Sequence variants of a minibinder against a Bacillota S9 peptidase

The starting design was a helical minibinder of 90 residues, modelled with its third and fourth helices against a peptidase S9 prolyl oligopeptidase catalytic domain-containing protein from Bacillota.

Target sequence: MKNYEKNVVEINHHGRRVYGVSYMPMNKTEFPMVIFSHGFNGTHADFAMHSEYLADNGVGAFCFDFCGGSVHSKSDLKTTEMSIITEKEDLCAVIDTIKQWDNVDRDNIFLFGGSQGGFVTALVAEEYIDEIKGLLLMFPAFCIPDNWTERFPVLDNAPDTCEIWGVPLGKKFIESIHGYNVFEHIGKFNKNVLILHGDEDEIVPLEYGEKAAKLYPHASMEVFSGEGHGFSEESNKKVVDMTLEFVKENL

Starting design: MTNEERAQELVEKSKELMEKIAKSAPAVMAVRDELEAEAAGKDADEKAKILFEKLNKAYELVADDDDMAGQLNAVMNEVQFLAHRIEKSK

A model of the two together, with the target as the first chain:
């Protein structure tokens, strides 16, 4: 039996609509909240299992689709209109909306970001230090600027559109991160940070997570032996347990 | 495991998942059959492209069921890893 209500929520900002799903613990007047940010071409569905588990254990959850964040996004924008700037704006709008909800303990809002969602989450957390109690980053894709600078060393040579793993992207995405030194822009977030990273990740090499961990005053890192980009079912169950524990320990 | 072996493993995994989903969303069975027919005899690079296409198509048919959609995305992530390995081997 479910111990939560699941609701569709739409958030309007900057003339566009963000589609999300809330998981609200039943019989609780106030609860902490985790906001989940999906990776490249992911959706809110990627964190449904995490959200259900948290909500059954008295922790609210919100999963959403970044505008243009996937070919399947239920939010506005095409993937060719998505950039790190639009994804940051979407997450900011989500946080600003959720912190106004009566049942949400605004002093206990946590962010969870995976892959590209981890990159975006880390940047937003630097602007939301007073609003966010803790940060969870799952194989955060801090490699994105390096990858795209390597692919297009001269920004002016980047095409108006390109394709990554069957997903069309616009030049605005490349412009938003080309030559961007993400490691100069993180580390002021001074609450607890948990970084989760596989040591066989061929998409985001482990050293990116290790470097980020050294920049935060209060970071710990869990290295998942033998895991790549996207964890096994067994490791994802551990991530869910660790997420609940992290929230409880940081209330 | 070689890229060819992994690509075939993902074709079989995707077909099995689509068959499971088709019990609740019968339209997905047509996508499973398309995957089987189109992937037959293809190399790893071609299989990866077909997998992306068919997994995306299956996703659209069940987009309102977050459990099924999430399971399809999990396999799509594995295909992204394969596509990355293939790209690096060129």
């Amino acid at each position: 039996m479910k111990n939560y209500e699941k609701n569709v929520v739409e958030i309007n900002h900057h003339g566009r609509r963000v589609y999300g799903v809330s998981y609200m613990p039943m019989n609780k007047t106030e609860f902490p909240m985790v906001i989940f940010s999906h990776g490249f071409n992911g959706t809110h569905a990627d964190f449904a299992m995490h959200s259900e588990y948290l909500a059954d254990n008295g922790v609210g959850a919100f999963c959403f689709d970044f505008c243009g964040g996937s070919v399947h996004s239920k939010s506005d924008l095409k993937t060719t209109e998505m950039s790190i700037i639009t994804e940051k704006e979407d997450l900011c709008a989500v946080i600003d909306t959720i912190k106004q909800w009566d049942n949400v303990d605004r002093d206990n809002i946590f962010l969870f970001g995976g892959s590209q969602g981890g990159f975006v989450t880390a940047l937003v957390a630097e602007e939301y230090i007073d609003e966010i109690k803790g940060l969870l980053l799952m194989f955060p894709a801090f490699c994105i600027p390096d990858n795209w600078t390597e692919r297009f060393p001269v920004l002016d040579n980047a095409p108006d559109t390109c394709e990554i793993w069957g997903v069309p992207l616009g030049k605005k995405f490349i412009e938003s991160i080309h030559g961007y030194n993400v490691f100069e822009h993180i580390g002021k977030f001074n609450k607890n940070v948990l970084i989760l990273h596989g040591d066989e990740d061929e998409i985001v090499p482990l050293e990116y997570g290790e470097k980020a961990a050294k920049l935060y005053p209060h970071a710990s890192m869990e290295v998942f032996s033998g895991e790549g980009h996207g964890f096994s079912e067994e490791s994802n169950k551990k991530v869910v347990d660790m997420t609940l524990e992290f929230v409880k320990e940081n209330l | 495991m070689t890229n060819e072996e992994r690509a075939q493993e993902l074709v079989e995994k995707s077909k099995e998942l689509m068959e499971k989903i088709a019990k609740s969303a019968p339209a997905v069975m047509a996508v499973r059959d398309e995957l089987e027919a189109e992937a037959a005899g293809k190399d790893a690079d071609e299989k990866a492209k077909i997998l992306f296409e068919k997994l995306n198509k299956a996703y659209e048919l069940v987009a309102d069921d977050d459990d099924m959609a999430g399971q399809l995305n999990a396999v799509m992530n594995e295909v992204q890893f394969l596509a990355h390995r293939i790209e690096k081997s060129k």

The binder lay mostly across target loops. From helix 3, Asn56, Tyr59 and Glu60 gathered around the target's His72, and the following loop reached the target's Lys74. Helix 4 began with polar contacts, including one from Asn73 to the target's Asp46, and ended against a patch formed by the target's Trp165, Ile203 and His229. Every structure and effect on binding described here came from computation rather than experiment. Each variant was made from, and compared with, the best design up to that point, called the parent sequence.

1. Replacing tyrosine 59 with threonine, glutamate 60 with tyrosine and aspartate 64 with glutamate greatly weakened predicted binding to the target. On helix 3, the new residues still rested against the target's His72, but position 59 lost its hydrogen bond to the target's Thr43 and position 60 lost its bond to His72. In the binder's loop, Glu64 kept the charge but not the salt bridge to the target's Lys74. These polar losses probably outweighed some new packing between binder Asp66 and target His44, though their separate costs could not be told from this variant.

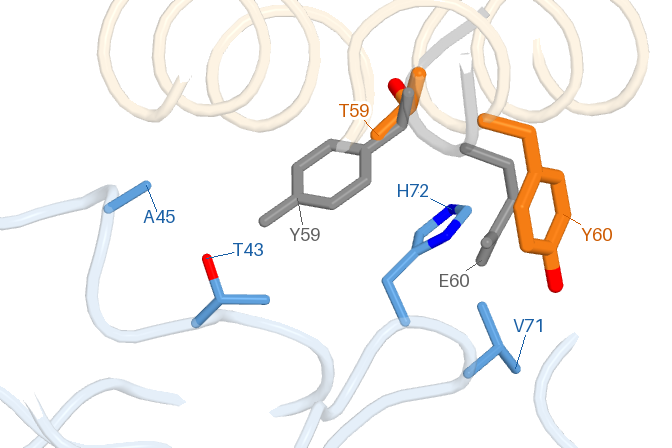
Tyrosine 59 to threonine and glutamate 60 to tyrosine, with old side chains in gray, new ones in orange, and the target's Thr43, Ala45, Val71 and His72 in blue. Throughout, dashed lines are the polar contacts of just the one model drawn; the text follows the consensus of the predictions, so the two can differ.

2. In our computational screen, the combination of phenylalanine 52 to leucine, glutamate 60 to threonine and asparagine 73 to tryptophan was predicted to weaken binding severely. The smaller Leu52 and Thr60 on helix 3 hardly reached the target's Trp165 and His72, respectively, and the hydrogen bond from position 60 was gone. On helix 4, Trp73 lay across the target's Asn41, Gly42 and Asp46 without asparagine's hydrogen bond to Asp46. Covering a carboxylate while removing its partner is usually costly, and may have added to the damage.

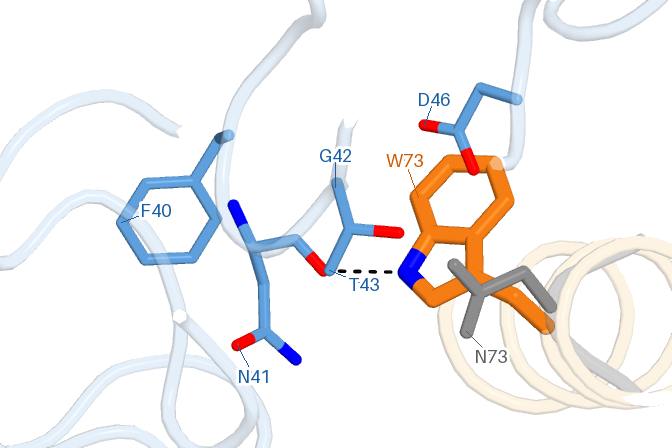
Asparagine 73 to tryptophan, beside the target's Asn41, Gly42 and Asp46.

3. When introduced into this binder, tyrosine 59 to phenylalanine sharply impaired modelled binding. The ring still leaned on the target's His72, but without a hydroxyl it could not hydrogen bond to the target's Thr43. As the hydroxyl was all that had been removed, this bond appeared to be an important anchor for helix 3, and its loss might explain much of the first variant's decline.

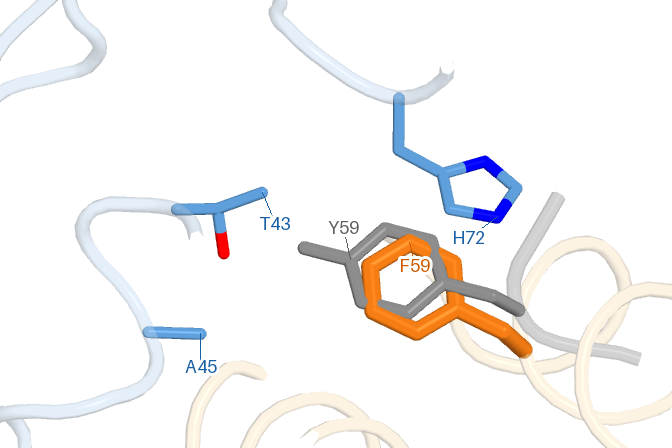
Tyrosine 59 to phenylalanine, with the target's Thr43, Ala45 and His72.

4. Next came glutamate 60 to glutamine, alanine 69 to glutamate and glutamate 87 to valine, and the prediction was essentially no change in binding. Ala69 on helix 4 had only grazed the target's Ala45, whereas Glu69 formed a salt bridge with the target's Lys74. Meanwhile, the backbone of binder Ala63 lost its hydrogen bond to that lysine, Gln60 let go of the target's His72, and Val87 lost a marginal contact with the target's Trp165. Gains and losses may have cancelled, and the parent sequence was retained.

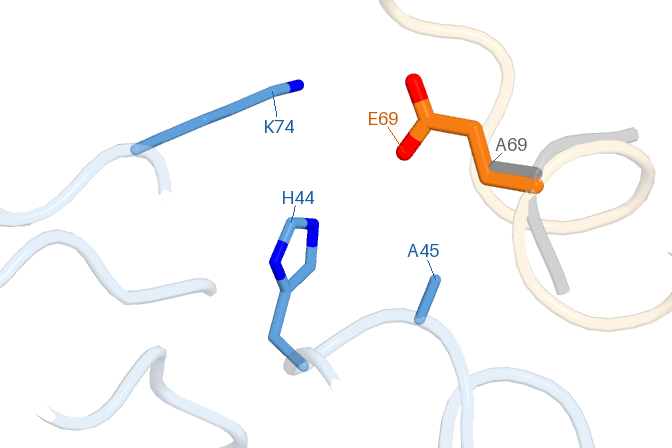
Alanine 69 to glutamate, near the target's His44, Ala45 and Lys74.

5. Asparagine 56 to serine strengthened computed binding to the target. On helix 3, asparagine had both hydrogen bonded to the target's His72 and pressed against it, while serine kept only the hydrogen bond. The hydroxyl may have offered a more comfortable bonding geometry, but the contacts alone did not explain the gain. Ser56 became part of the parent sequence.

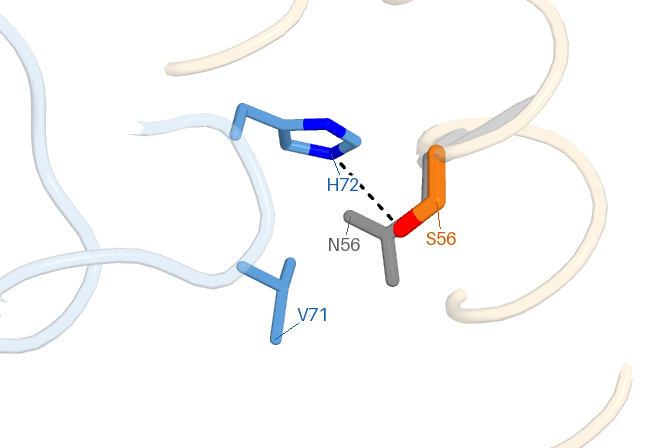
Asparagine 56 to serine, next to the target's Val71 and His72.

6. Together, glutamate 60 to histidine, asparagine 73 to histidine and glutamate 87 to arginine were predicted to weaken binding greatly. Neither His60 nor Arg87 held a lasting contact, so Glu60's grip on the target's His72 was lost, although binder Met76 now lay against that ring. Binder Asn73 had been hydrogen bonding to the target's Thr43 and Asp46; histidine kept Asp46, exchanged Thr43 for the backbone of the target's Asn41, and added packing. Since variant 4 had lost the Glu60 contacts without a net penalty, crowding at position 73 may have shared the blame.

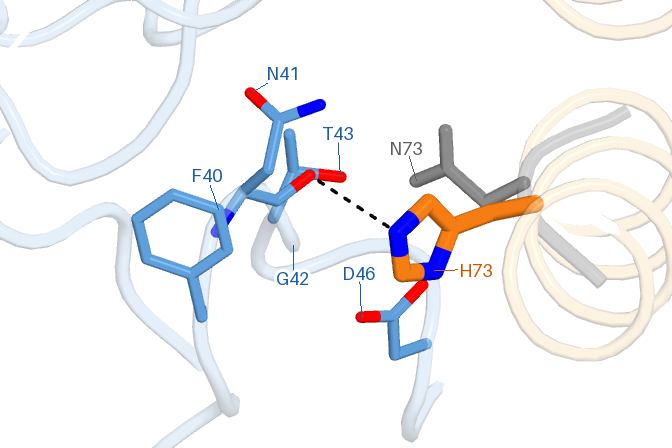
Asparagine 73 to histidine, among the target's Asn41, Gly42, Thr43 and Asp46.

7. When introduced into the parent sequence, arginine 6 to leucine had no appreciable effect on predicted binding. Neither side chain engaged the target from this position on helix 1, which probably accounted for the result. Across the molecule, binder Phe81 lost its packing against the target's Ile203 at no evident cost. The replacement was not kept.

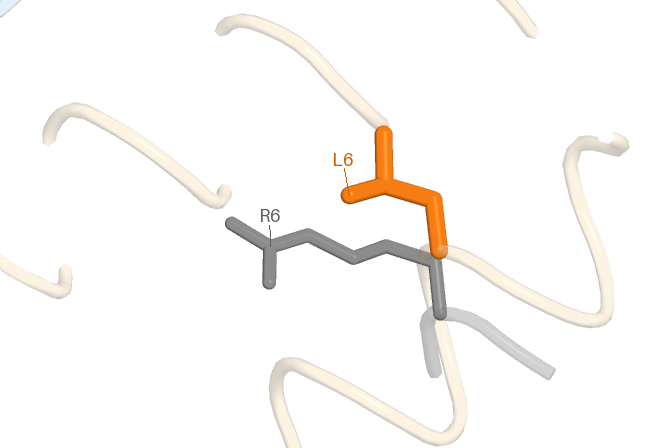
Arginine 6 to leucine, with no target residue near enough to be drawn.

8. For methionine 76 to isoleucine, phenylalanine 81 to arginine and alanine 83 to methionine, all on helix 4, the prediction was enhanced binding. Phe81 had rested on the target's Glu202 and Ile203. Arginine, with its aliphatic stem and hydrogen-bonding tip, lay along the target's Ile203 and His229 and bonded to the His229 backbone. Met83 settled against the target's Trp165, which alanine had scarcely reached, while position 76 stayed peripheral. Binder Gln80 also gained a hydrogen bond to the Trp165 backbone and binder Glu87 a salt bridge to the target's Arg151, though binder Asn73 released the target's Thr43. Fuller coverage of the Trp165 and Ile203 patch was the likely benefit, but no single replacement could be credited. All three were carried forward.

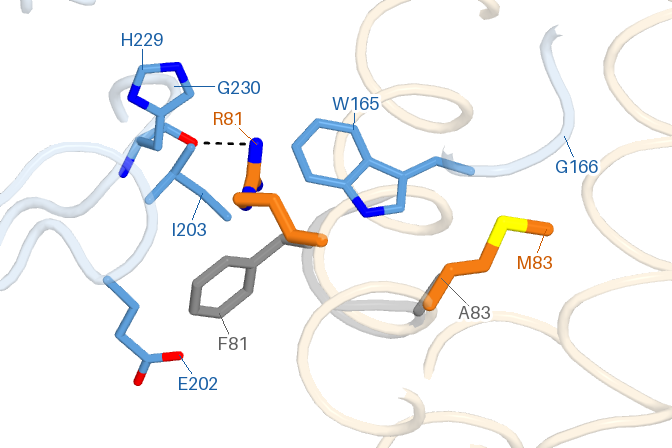
Phenylalanine 81 to arginine and alanine 83 to methionine, with the target's Trp165, Glu202, Ile203 and His229.

9. Glutamate 16 to alanine left modelled binding about the same. This helix 1 position had no persistent contact with the target before or after, so its charge apparently mattered little to the interface. The parent sequence kept Glu16.

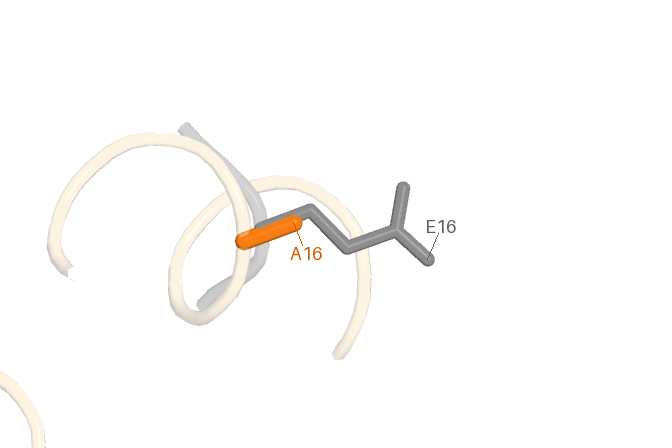
Glutamate 16 to alanine, too far from the target for any of its residues to appear.

10. In the screen, phenylalanine 52 to arginine, glycine 70 to tyrosine and arginine 81 to threonine were jointly predicted to leave binding roughly unchanged. Position 52 traded packing against the target's Gly166 for a hydrogen bond to the neighbouring Trp165 backbone. On helix 4, Tyr70 covered the target's Ala45 and Asp46, where glycine had offered almost nothing, but the short Thr81 gave up arginine's hold on the target's Ile203 and His229. Binder Gln80 switched its hydrogen bond from the target's Trp165 to Asn41, and binder Asn73 and His84 gained bonds to the target's Thr43 and Glu202 backbone, respectively. The exchange seemed to be an even one, and none of the replacements was kept.

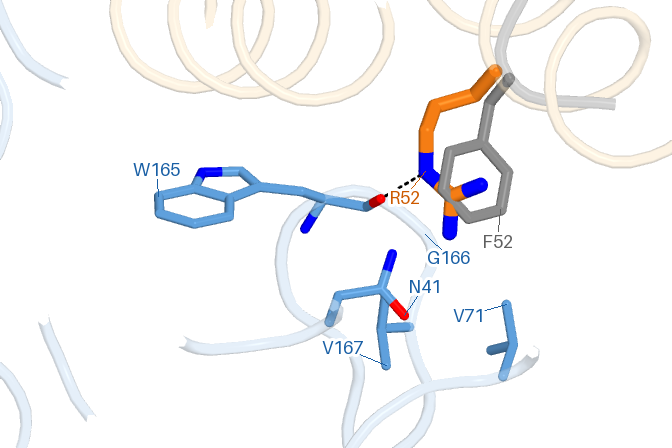
Phenylalanine 52 to arginine, by the target's Trp165, Gly166 and Val167.

11. When placed in this binder, serine 56 to methionine made little difference to computed binding. Methionine lay against the target's Val71 and His72, and the hydrogen bond to His72 now came from its backbone; binder Asn73 also regained its bond to the target's Thr43. Nonpolar contact may have compensated for the missing hydroxyl, and small size alone seemed unlikely to explain serine's earlier advantage. Ser56 stayed.

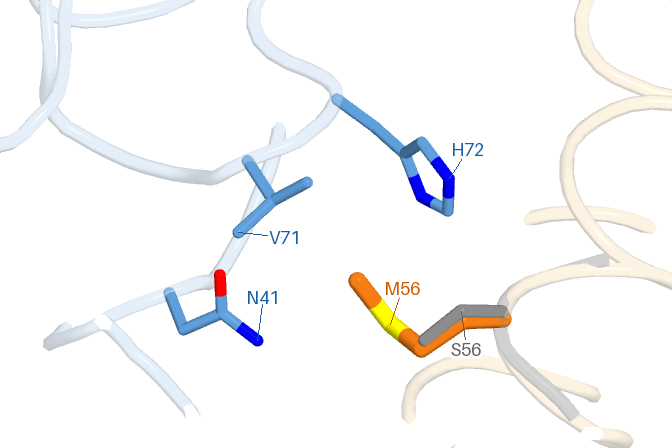
Serine 56 to methionine, with the target's Asn41, Val71 and His72.

12. Asparagine 73 to histidine, isoleucine 76 to valine and arginine 85 to lysine were examined together, and the prediction was reduced binding. His73 preserved asparagine's hydrogen bonds to the target's Asn41 backbone and Asp46, and added contact with the target's Gly42. Further along helix 4, positions 76 and 85 only brushed the target before and after. The contacts gave no clear cause, although a ring may fit poorly at position 73. The parent sequence stood.

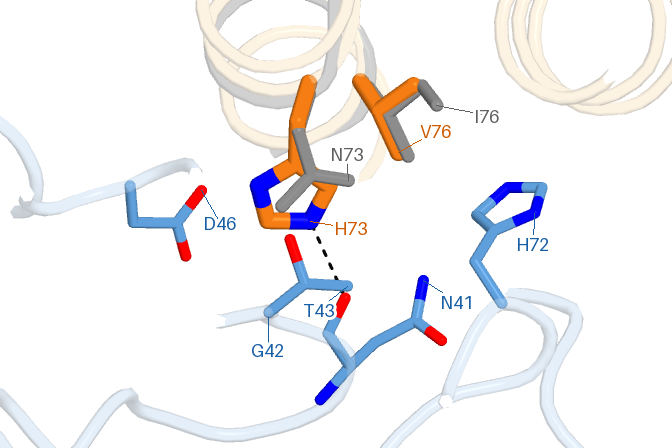
Asparagine 73 to histidine and isoleucine 76 to valine, near the target's Asn41, Gly42, Asp46 and His72.

13. Tyrosine 59 to histidine weakened predicted binding to the target. Like phenylalanine, histidine stayed against the target's His72 but made no hydrogen bond to the target's Thr43, presumably because its polar atoms fell short of the hydroxyl's reach. Binder Glu60 also lost its hydrogen bond and packing with His72, while binder Ile76 gained contact there. Tyr59 was retained.

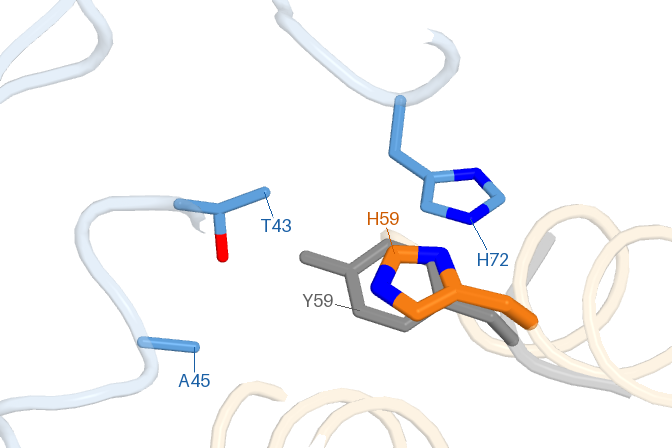
Tyrosine 59 to histidine, beside the target's Thr43, Ala45 and His72.

14. In our screen, the set of phenylalanine 52 to aspartate, alanine 63 to leucine and methionine 83 to phenylalanine was predicted to weaken binding. Asp52 only skimmed the target's Trp165 and Gly166, where phenylalanine had rested on the glycine. In the binder's loop, Leu63 kept the backbone hydrogen bond to the target's Lys74 and added packing. Phe83 met the target's Trp165 as methionine had, but binder Gln80 lost its bond to that residue's backbone. A looser hold on this target loop, with a carboxylate now beside it, was a plausible cause. These replacements were discarded.

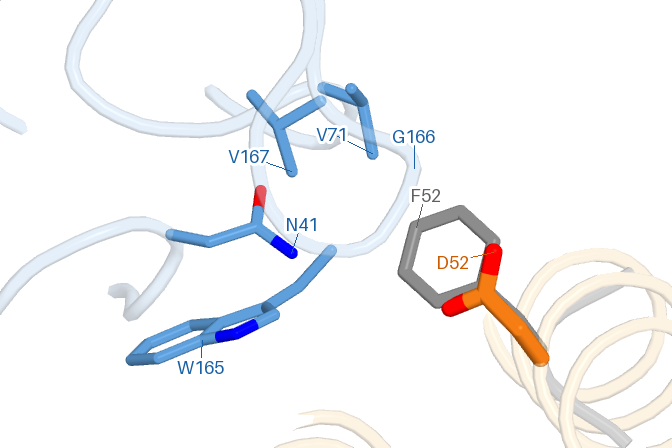
Phenylalanine 52 to aspartate, with the target's Trp165, Gly166 and Val167.

The best design overall was variant 8, carrying asparagine 56 to serine, methionine 76 to isoleucine, phenylalanine 81 to arginine and alanine 83 to methionine. It ranked far above the starting design in predicted binding, and its interface was modelled with confidence.

Final design: MTNEERAQELVEKSKELMEKIAKSAPAVMAVRDELEAEAAGKDADEKAKILFEKLSKAYELVADDDDMAGQLNAVINEVQRLMHRIEKSK

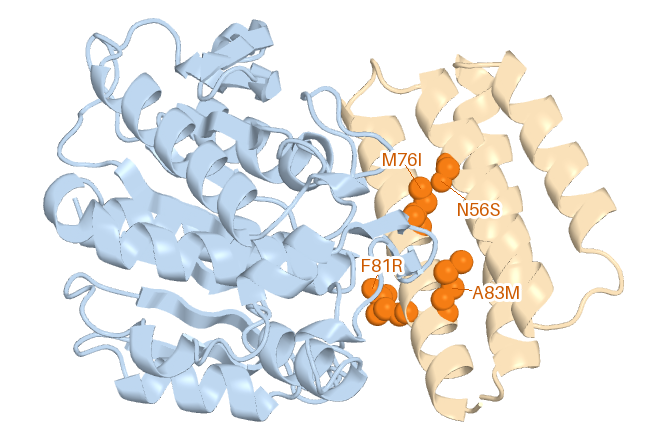
The whole final complex, with the target in pale blue, the binder in pale orange, and side chains that differ from the start as orange spheres.

Around the target's His72, the predictions favored side chains that supplied hydrogen bonds. The clearest preference was for tyrosine at binder position 59, its ring against His72 and its hydroxyl reaching the target's Thr43; neither phenylalanine nor histidine substituted. Serine was preferred to asparagine at 56, with methionine about as good. Glutamate at 60 and asparagine at 73 looked the safest choices, although they were only changed alongside other residues. Binder Asp64 and Asp66 paired with the target's Lys74 and Lys6.

At the target's Trp165, Ile203 and His229, the predictions favored long side chains that combined packing with hydrogen bonds to exposed backbone. Binder Gln80, Arg81, Met83 and His84 provided these as a group, flanked by Phe52 on the target's Gly166 and Glu87 on the target's Arg151. The helix 1 replacements offered nothing. The predictions argued most directly against removing the Tyr59 hydroxyl and, less certainly because other replacements came with them, against rings at position 73, leucine or aspartate at 52, and a longer acid at 64.